Designing a minibinder against DNA polymerase III subunit gamma/tau

The target is DNA polymerase III subunit gamma/tau, represented by this sequence: MKFSTREDIEAPADYVFSQVSDFASFERRALRHGAQVSRVDQNGGTPDVGTQWKIAFKFRGRNRKLDATLEEIESPVGYSVAGASDGMTIRTNVELVPLSPTRTRILVGVELRSKSFTARLVLESMKLAKTKLNKRFRARVVEFAEDIEDRYRKGG

The starting binder is: RRRRRRSRSSRSRVLLLLRPFVALVVLADMARKIKKLLKKGKGKEAKEAAEKIADEVLDWLEEE

In silico complex, binder last:
Amino acid sequence: MKFSTREDIEAPADYVFSQVSDFASFERRALRHGAQVSRVDQNGGTPDVGTQWKIAFKFRGRNRKLDATLEEIESPVGYSVAGASDGMTIRTNVELVPLSPTRTRILVGVELRSKSFTARLVLESMKLAKTKLNKRFRARVVEFAEDIEDRYRKGG
Amino acid sequence: RRRRRRSRSSRSRVLLLLRPFVALVVLADMARKIKKLLKKGKGKEAKEAAEKIADEVLDWLEEE
């Protein structure tokens, strides 16, 4: 099951890339919400291909866990992150295309896959609402793109 | 066209990557719940849970 969208951002590609690949910011926000985050590839340093996170947190009253792996990254072109939780996997792809020195197109793709029978039933049930889910996915990417634009205009 | 300025939360940019991964965790938990219901012979309850999956994901996406 795949979702994809693209948006144009009035900011240079290197600025946009710095905003969408700030994995340390993602880690800090997770920790602020009470998640446990550890990197299993640890020598520290800037994330690169093969960086892995184990994330444990409480969501809606239940203990949850997620493994994430950075599978591809090339600044300022894009990156891919794979996630896994029980019998389900996700892959998120971000690609930037410079349109001009101050304008960049972002392409965001998300693919969900199942490894178990019951997870496959879950994904098949989600397909009944795919149009609605895709609309909300696009709306979130638009908000994110607008936030990047606003920050660049103010100080970028 | 005017853009409404988002105050106080405009400096946090975690959501592009984090929300799809949280959705993955929610879906995996729903699959586990359905498996447990089927093991208990509660097929009706399992079917009802499966039919509500899209609505639960949509509700989650509207929370902060």
């Amino acid at each position: 099951m795949k979702f994809s969208t693209r948006e144009d951002i009035e900011a240079p590609a290197d600025y946009v890339f710095s905003q969408v690949s700030d994995f340390a910011s993602f880690e800090r926000r997770a920790l602020r919400h009470g998640a446990q985050v550890s990197r299993v590839d640890q020598n520290g340093g800037t994330p690169d291909v093969g960086t892995q996170w184990k994330i444990a947190f409480k969501f809606r009253g239940r203990n949850r866990k997620l493994d994430a792996t950075l599978e591809e990254i090339e600044s300022p072109v894009g990156y891919s992150v794979a996630g896994a939780s029980d019998g389900m996997t996700i892959r998120t792809n971000v690609e930037l295309v410079p349109l001009s020195p101050t304008r960049t197109r972002i392409l965001v793709g998300v693919e969900l896959r199942s490894k178990s029978f019951t997870a496959r039933l879950v994904l098949e049930s989600m397909k009944l609402a795919k149009t609605k889910l895709n609309k909300r996915f696009r709306a979130r990417v638009v908000e994110f793109a607008e936030d990047i634009e606003d920050r660049y205009r103010k100080g970028g | 066209r005017r853009r409404r300025r988002r105050s106080r939360s405009s400096r946090s940019r975690v959501l592009l990557l984090l929300r799809p991964f949280v959705a993955l965790v929610v879906l995996a938990d729903m699959a586990r719940k359905i498996k447990k219901l089927l093991k208990k012979g509660k097929g009706k309850e399992a079917k009802e849970a499966a039919e509500k999956i899209a609505d639960e994901v949509l509700d989650w996406l509207e929370e902060e």

All structures and changes in binding described here are computed predictions, with no measurement to confirm them.

1. S12G/F21W, in the binder's first helix, is predicted to weaken binding, so the starting design remains the reference, the best design so far. Neither version settles convincingly on the target, which leaves no contacts to explain the difference.

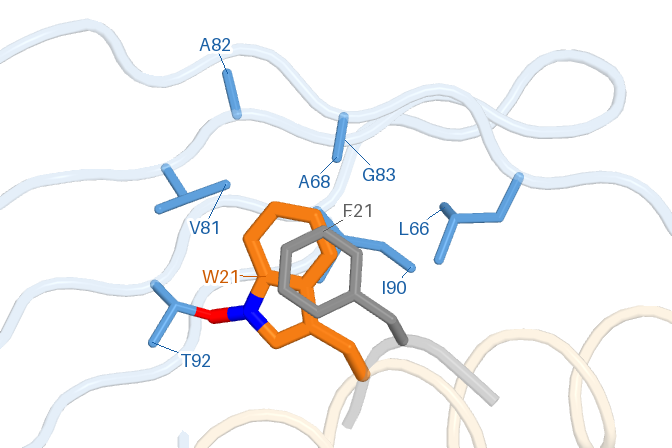
F21W near target L66, V81 and I90, with the old side chain gray, the new one orange and target residues blue. Only one of the repeated predictions is pictured each time, with dashes for its possible hydrogen bonds; only those that persist from model to model count as bonds in the text.

2. V14Y/A50L is favored by the calculation and becomes the reference. The binder now takes a defined position, with Y14 on its first helix against target R29, and L50 on its second against target L121 and V122. A tyrosine ring can lie along an arginine, and leucine reaches farther toward a hydrophobic patch than alanine, so either edit could help anchor it.

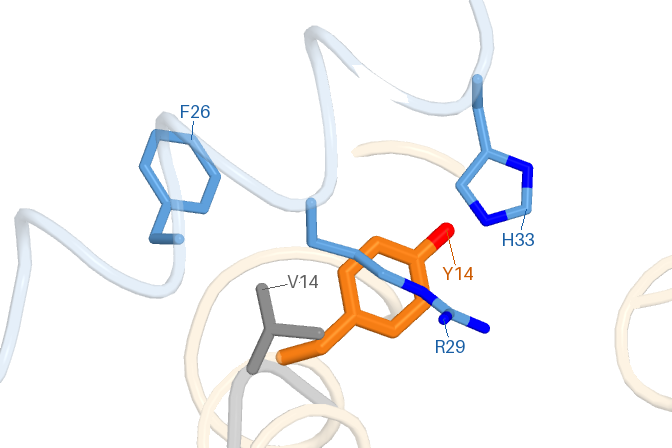
V14Y beside target F26, R29 and H33.

3. The calculation disfavors S9G/R32E. In the reference, binder S9 only grazes target R151, while binder R32 forms a salt bridge with target D86, close to the like charges of target R62 and R64. Glutamate might suit those arginines but repel the aspartate. The mutant cannot be placed reliably, so the cause stays open.

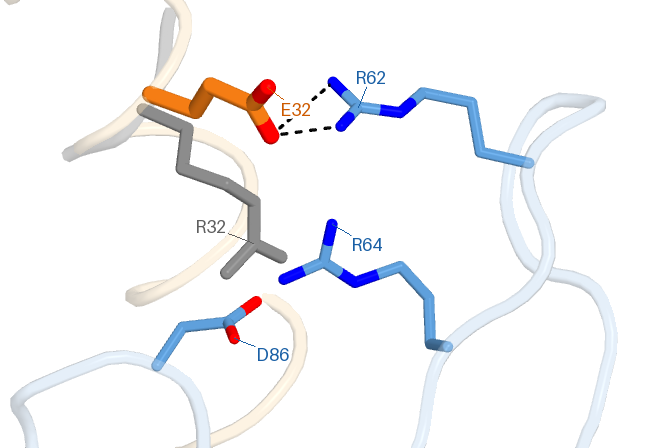
R32E with target R62, R64 and D86.

4. F21G/L38S is expected to bind more weakly than the reference. Binder F21 rests on a largely hydrophobic sheet surface that includes target L66, V81 and I90, whereas binder L38 hardly reaches target T118. The mutant has no well-defined binding mode, and losing the aromatic ring seems the likelier reason.

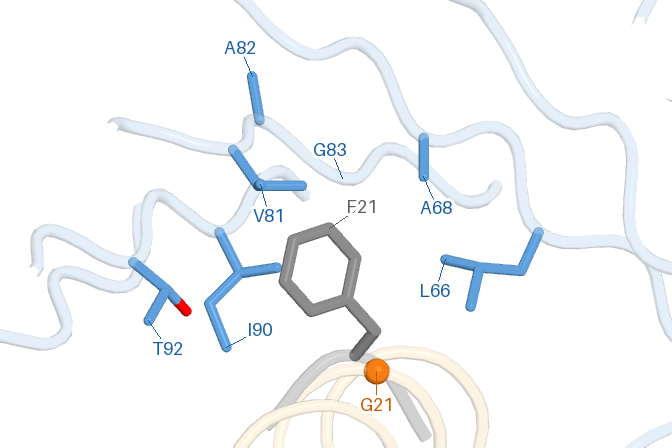
F21G among target L66, V81, G83 and I90.

5. With L24S/L27Y, predicted binding weakens. Binder L24 lies across target G83 to S85 and M88 to I90, and binder L27 meets target M88, V122 and M126. Serine may be too small and polar for the first site, or tyrosine too bulky for the second, though the mutant's placement is too uncertain to tell.

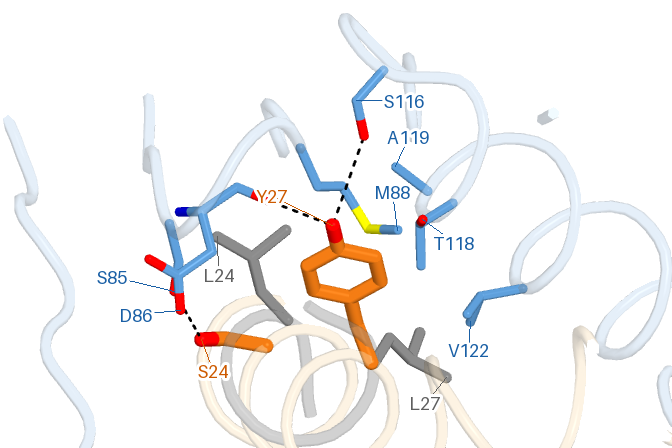
L24S and L27Y near target S85, M88 and V122.

6. E56T/L58P is strongly disfavored. The reference pairs binder E56 with target R60 and sets binder L58 against target K132, L133 and R136, while the mutant finds no dependable position. Besides removing a salt bridge and a packing side chain, the edits put proline into the second helix, probably distorting it.

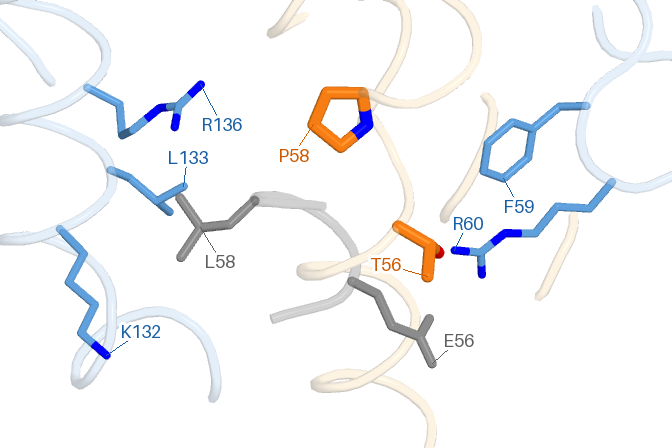
E56T and L58P overlaid on the reference pose, with target R60, K132, L133 and R136.

7. L50F/L58A is predicted to weaken binding. These leucines touch separate target patches, L121 and V122 for the first and K132, L133 and R136 for the second. With one enlarged and the other trimmed, the binder no longer docks clearly, perhaps through crowding, lost packing or both.

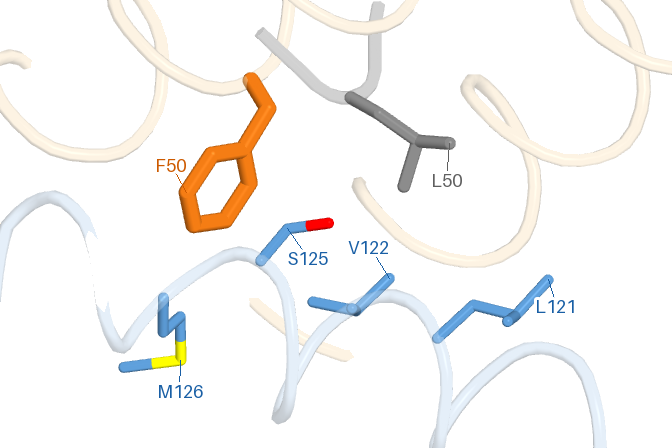
L50F beside target L121, V122, S125 and M126.

8. L16Y/A28F brings a large drop in predicted binding. Binder L16 sits among the hydrophobic target residues V20, V108 and F144, and binder A28 lies against target S85. The mutant gives no trustworthy complex, which suggests that at least one site lacks room for an aromatic ring.

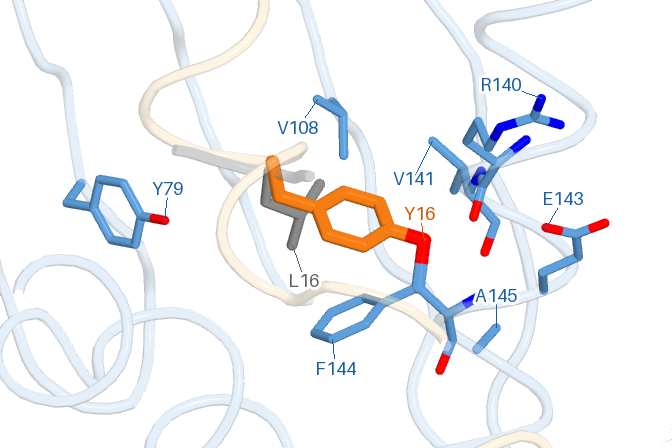
L16Y with target V108, V141 and F144.

9. R32G/I34T is disfavored by the calculation. It removes the arginine that pairs with target D86 and the isoleucine that leans on target T118, and the binder's position becomes uncertain. Glycine and threonine are also poor helix formers, so a less stable first helix may matter more than either contact.

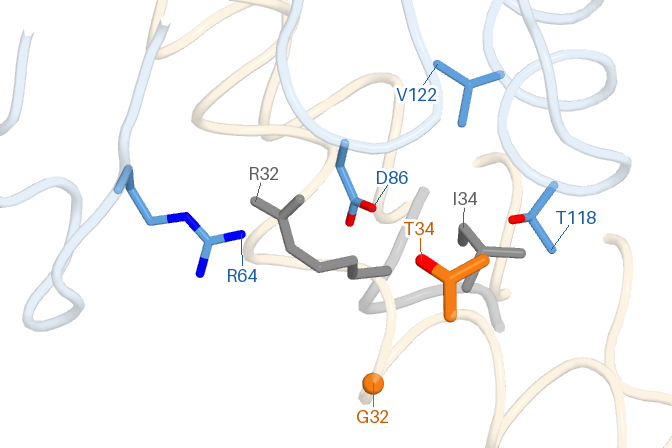
R32G and I34T overlaid on the reference pose, with target R64, D86 and T118.

10. L15Y/V26M is predicted to strengthen binding, and both edits carry forward. Binder L15 has no lasting partner, but Y15 lies against target R140. Binder M26 meets target F59, as the valine does. Elsewhere, binder L18 gains target R29 and binder R19 is no longer near the like charge of target R140, although binder P20 and L27 lose some packing. The added tyrosine contact is a plausible contributor, but it is not tested alone.

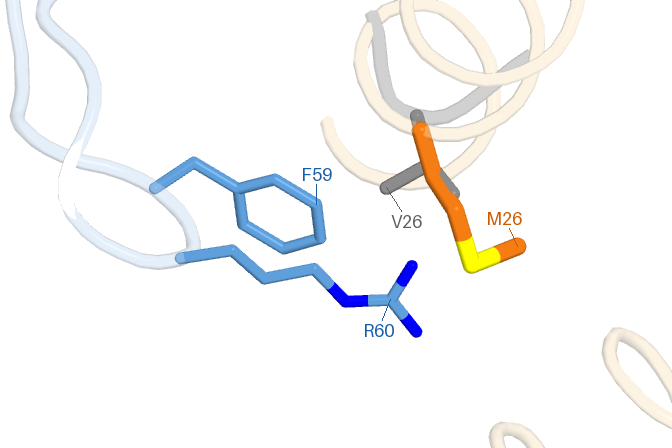
V26M beside target F59 and R60.

11. R8Q/Y15W leaves predicted binding about the same, and the reference stands. Tryptophan lies on target R140 as tyrosine does, so either ring appears to serve. Binder Q8 trades a salt bridge with target D150 for a glancing touch on target D147, with no evident net cost.

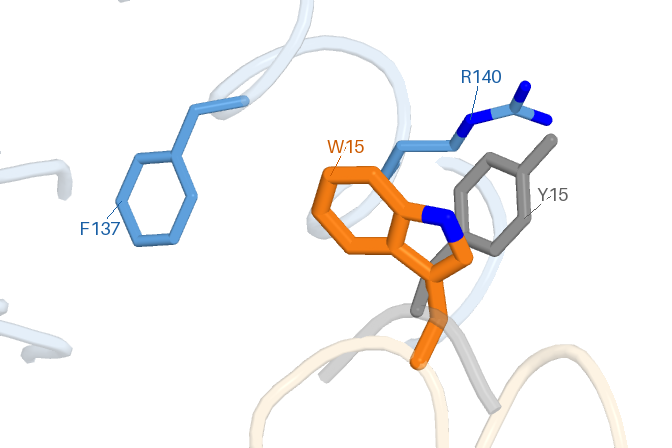
Y15W with target F137 and R140.

12. The calculation favors R11P/L17I, making it the new reference. Binder R11 has no steady contact and P11 only brushes target R29, while binder I17 keeps the leucine's contact with target F26. Nearby, binder L16 shifts from target V108 to V141, and binder P20 and F21 pick up target V110 and T92, respectively. Proline may stiffen the loop entering the helix, but the edited residues' own contacts explain little.

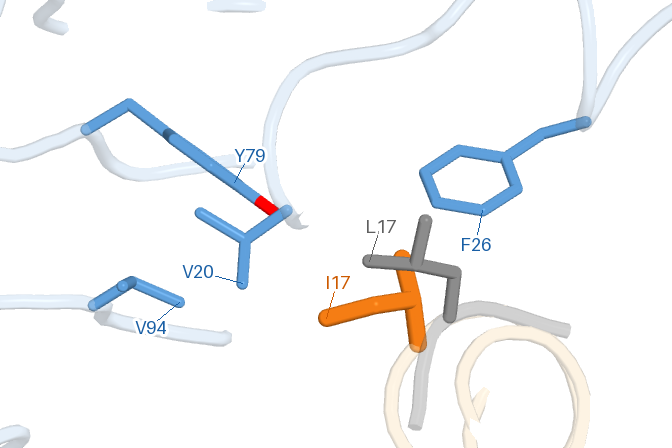
L17I among target V20, F26, Y79 and V94.

13. A54R/E64M is predicted to weaken binding sharply. Binder A54 just reaches target S125 and A129, whereas arginine presses on A129 and brings its positive charge near target K132. Binder M64 loses the glutamate's faint contact with target R140. Hydrogen bonds from binder S12 to target D147 and from the binder's L50 backbone to target S125 also disappear, hinting that the helices are nudged out of position.

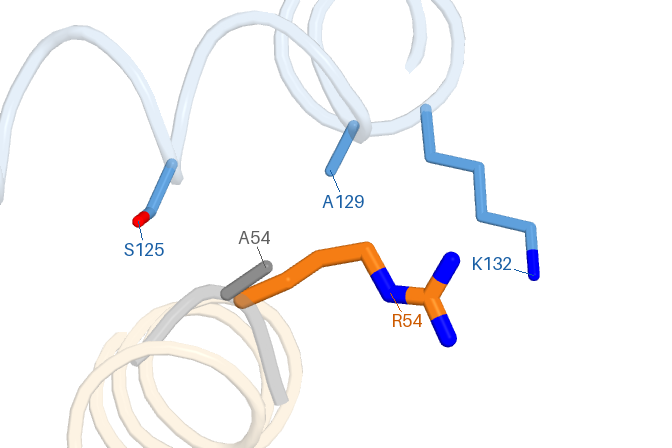
A54R with target S125, A129 and K132.

14. For R32E/A54R, computed binding falls steeply. Binder E32 loses the salt bridge to target D86 and scarcely meets target R64. Binder R54 lies on target L128 and A129, while binder L50 lets go of target V122. Sharing A54R with the previous mutant casts suspicion on a bulky, charged residue there, though neither mutant isolates it.

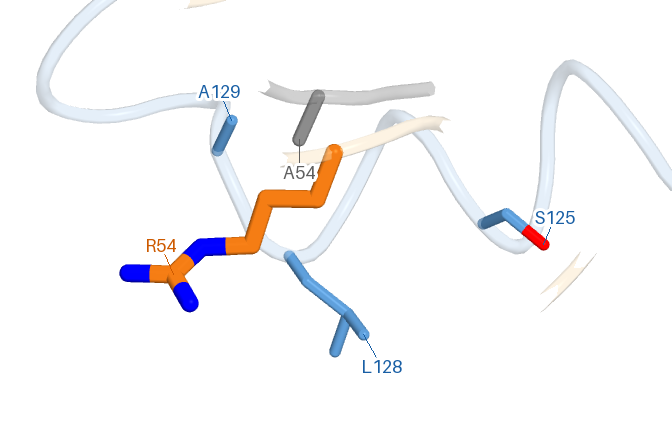
A54R with target S125, L128 and A129.

15. F21L/E64M is heavily disfavored. Binder L21 keeps target L66 and adds A68, but gives up the ring's contacts with target V81, G83, I90 and T92. Binder position 64 is marginal to target R140 both before and after. Poorer coverage of the sheet is therefore the likelier cause, suggesting that hydrophobicity alone is not enough at position 21.

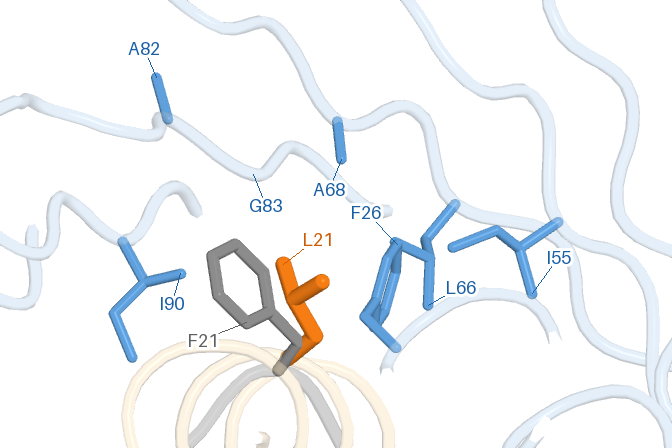
F21L near target L66, A68, G83 and I90.

16. I34Q/I53F is expected to bind far more weakly. Binder Q34 still meets target T118, and binder F53 keeps target V122 while exchanging S125 for M126. Farther away, binder S12 loses its hydrogen bond to target D147, binder R13 its salt bridge to target D22, and binder L18 its contact with target F26. The larger ring may tilt the whole binder, although the glutamine could contribute too.

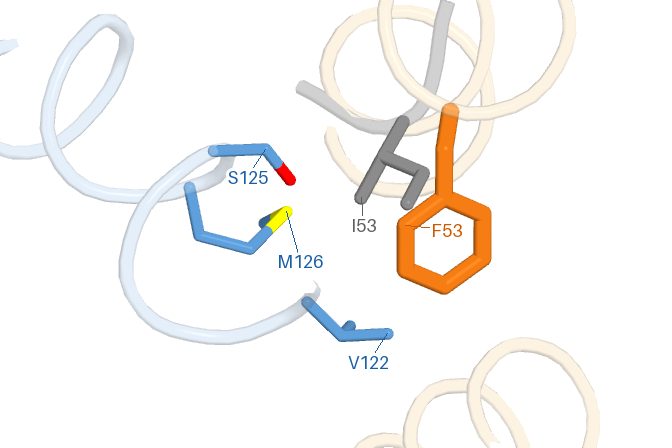
I53F beside target V122, S125 and M126.

17. K36E/E56D makes little difference to the calculation and is not kept. Binder E36 removes a positive charge near target R62 without finding a partner, and binder position 56 has no steady contact either way. Binder R32 now leans on target R62 and loses its bridge to target D86, so that bridge is either dispensable or offset by the relieved repulsion.

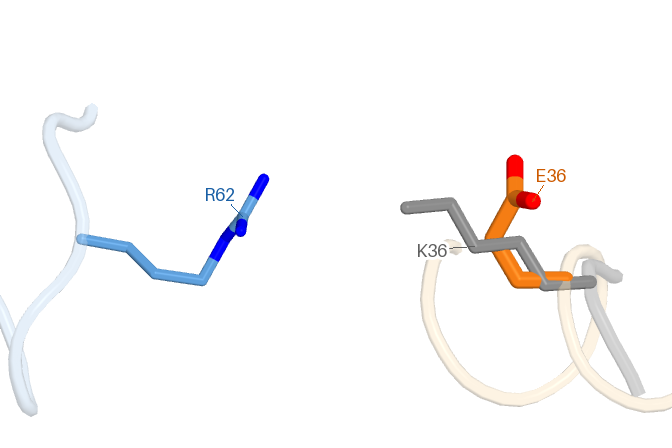
K36E with target R62.

18. R4S/S7G is essentially neutral for predicted binding, so the reference is unchanged. Both positions lie in the binder's N-terminal loop and make no persistent contact with the target before or after, which probably explains the indifference.

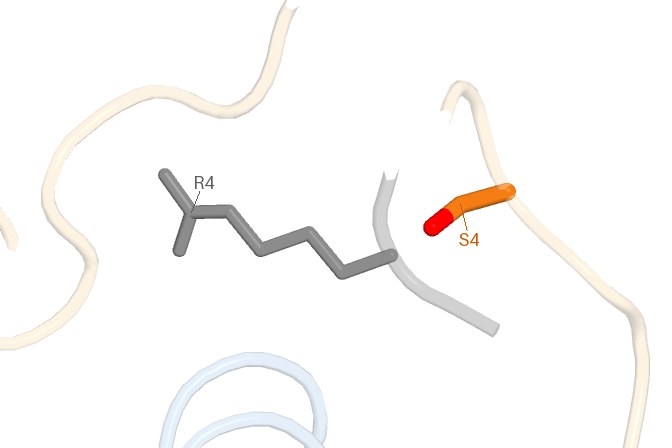
R4S with the old binder overlaid on the new pose and no target residue near enough to draw.

The best design is mutant 12, which carries V14Y/A50L, L15Y/V26M and R11P/L17I and is predicted to bind far better than the start, with a well-defined interface. Its sequence is: RRRRRRSRSSPSRYYLILRPFVALVMLADMARKIKKLLKKGKGKEAKEALEKIADEVLDWLEEE

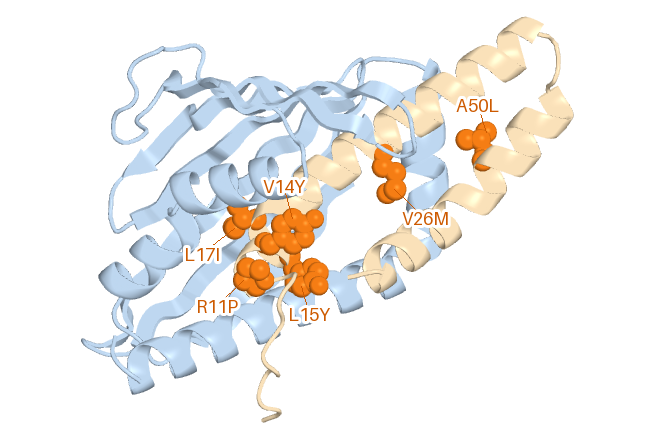
The final complex, with the target pale blue, the binder pale orange and side chains that differ from the start as orange spheres.

Against this target, the predictions favor a long hydrophobic helix face supported by a second helix. On the first helix, binder F21 and L24 cover the target's sheet around I90, and phenylalanine appears the best fit at 21, since mutants carrying glycine, leucine or tryptophan all fare worse. Aliphatic binder residues flank them: L16 on target V141 and F144, I17 on target F26, and L27 on target V122 and M126. The favored designs also bring aromatic rings at binder positions 14 and 15, toward target R29 and R140, and methionine at 26 against target F59.

On the second helix, the predictions favor aliphatic side chains at binder L50, I53 and L58, following the target from L121 to L133, with a small residue at binder position 54. Polar contacts border this core, pairing binder S12, R13, D29 and E62 with target D147, D22, R64 and R136, respectively. Binder positions 4, 7, 8 and 36 seem tolerant of change.

The calculations argue against aromatic bulk at binder positions 16, 27, 28, 50 and 53, arginine at 54, trimming the core side chains, and introducing glycine or proline within the helices. Because every mutant carries a pair of edits, each of these single-position preferences remains an inference.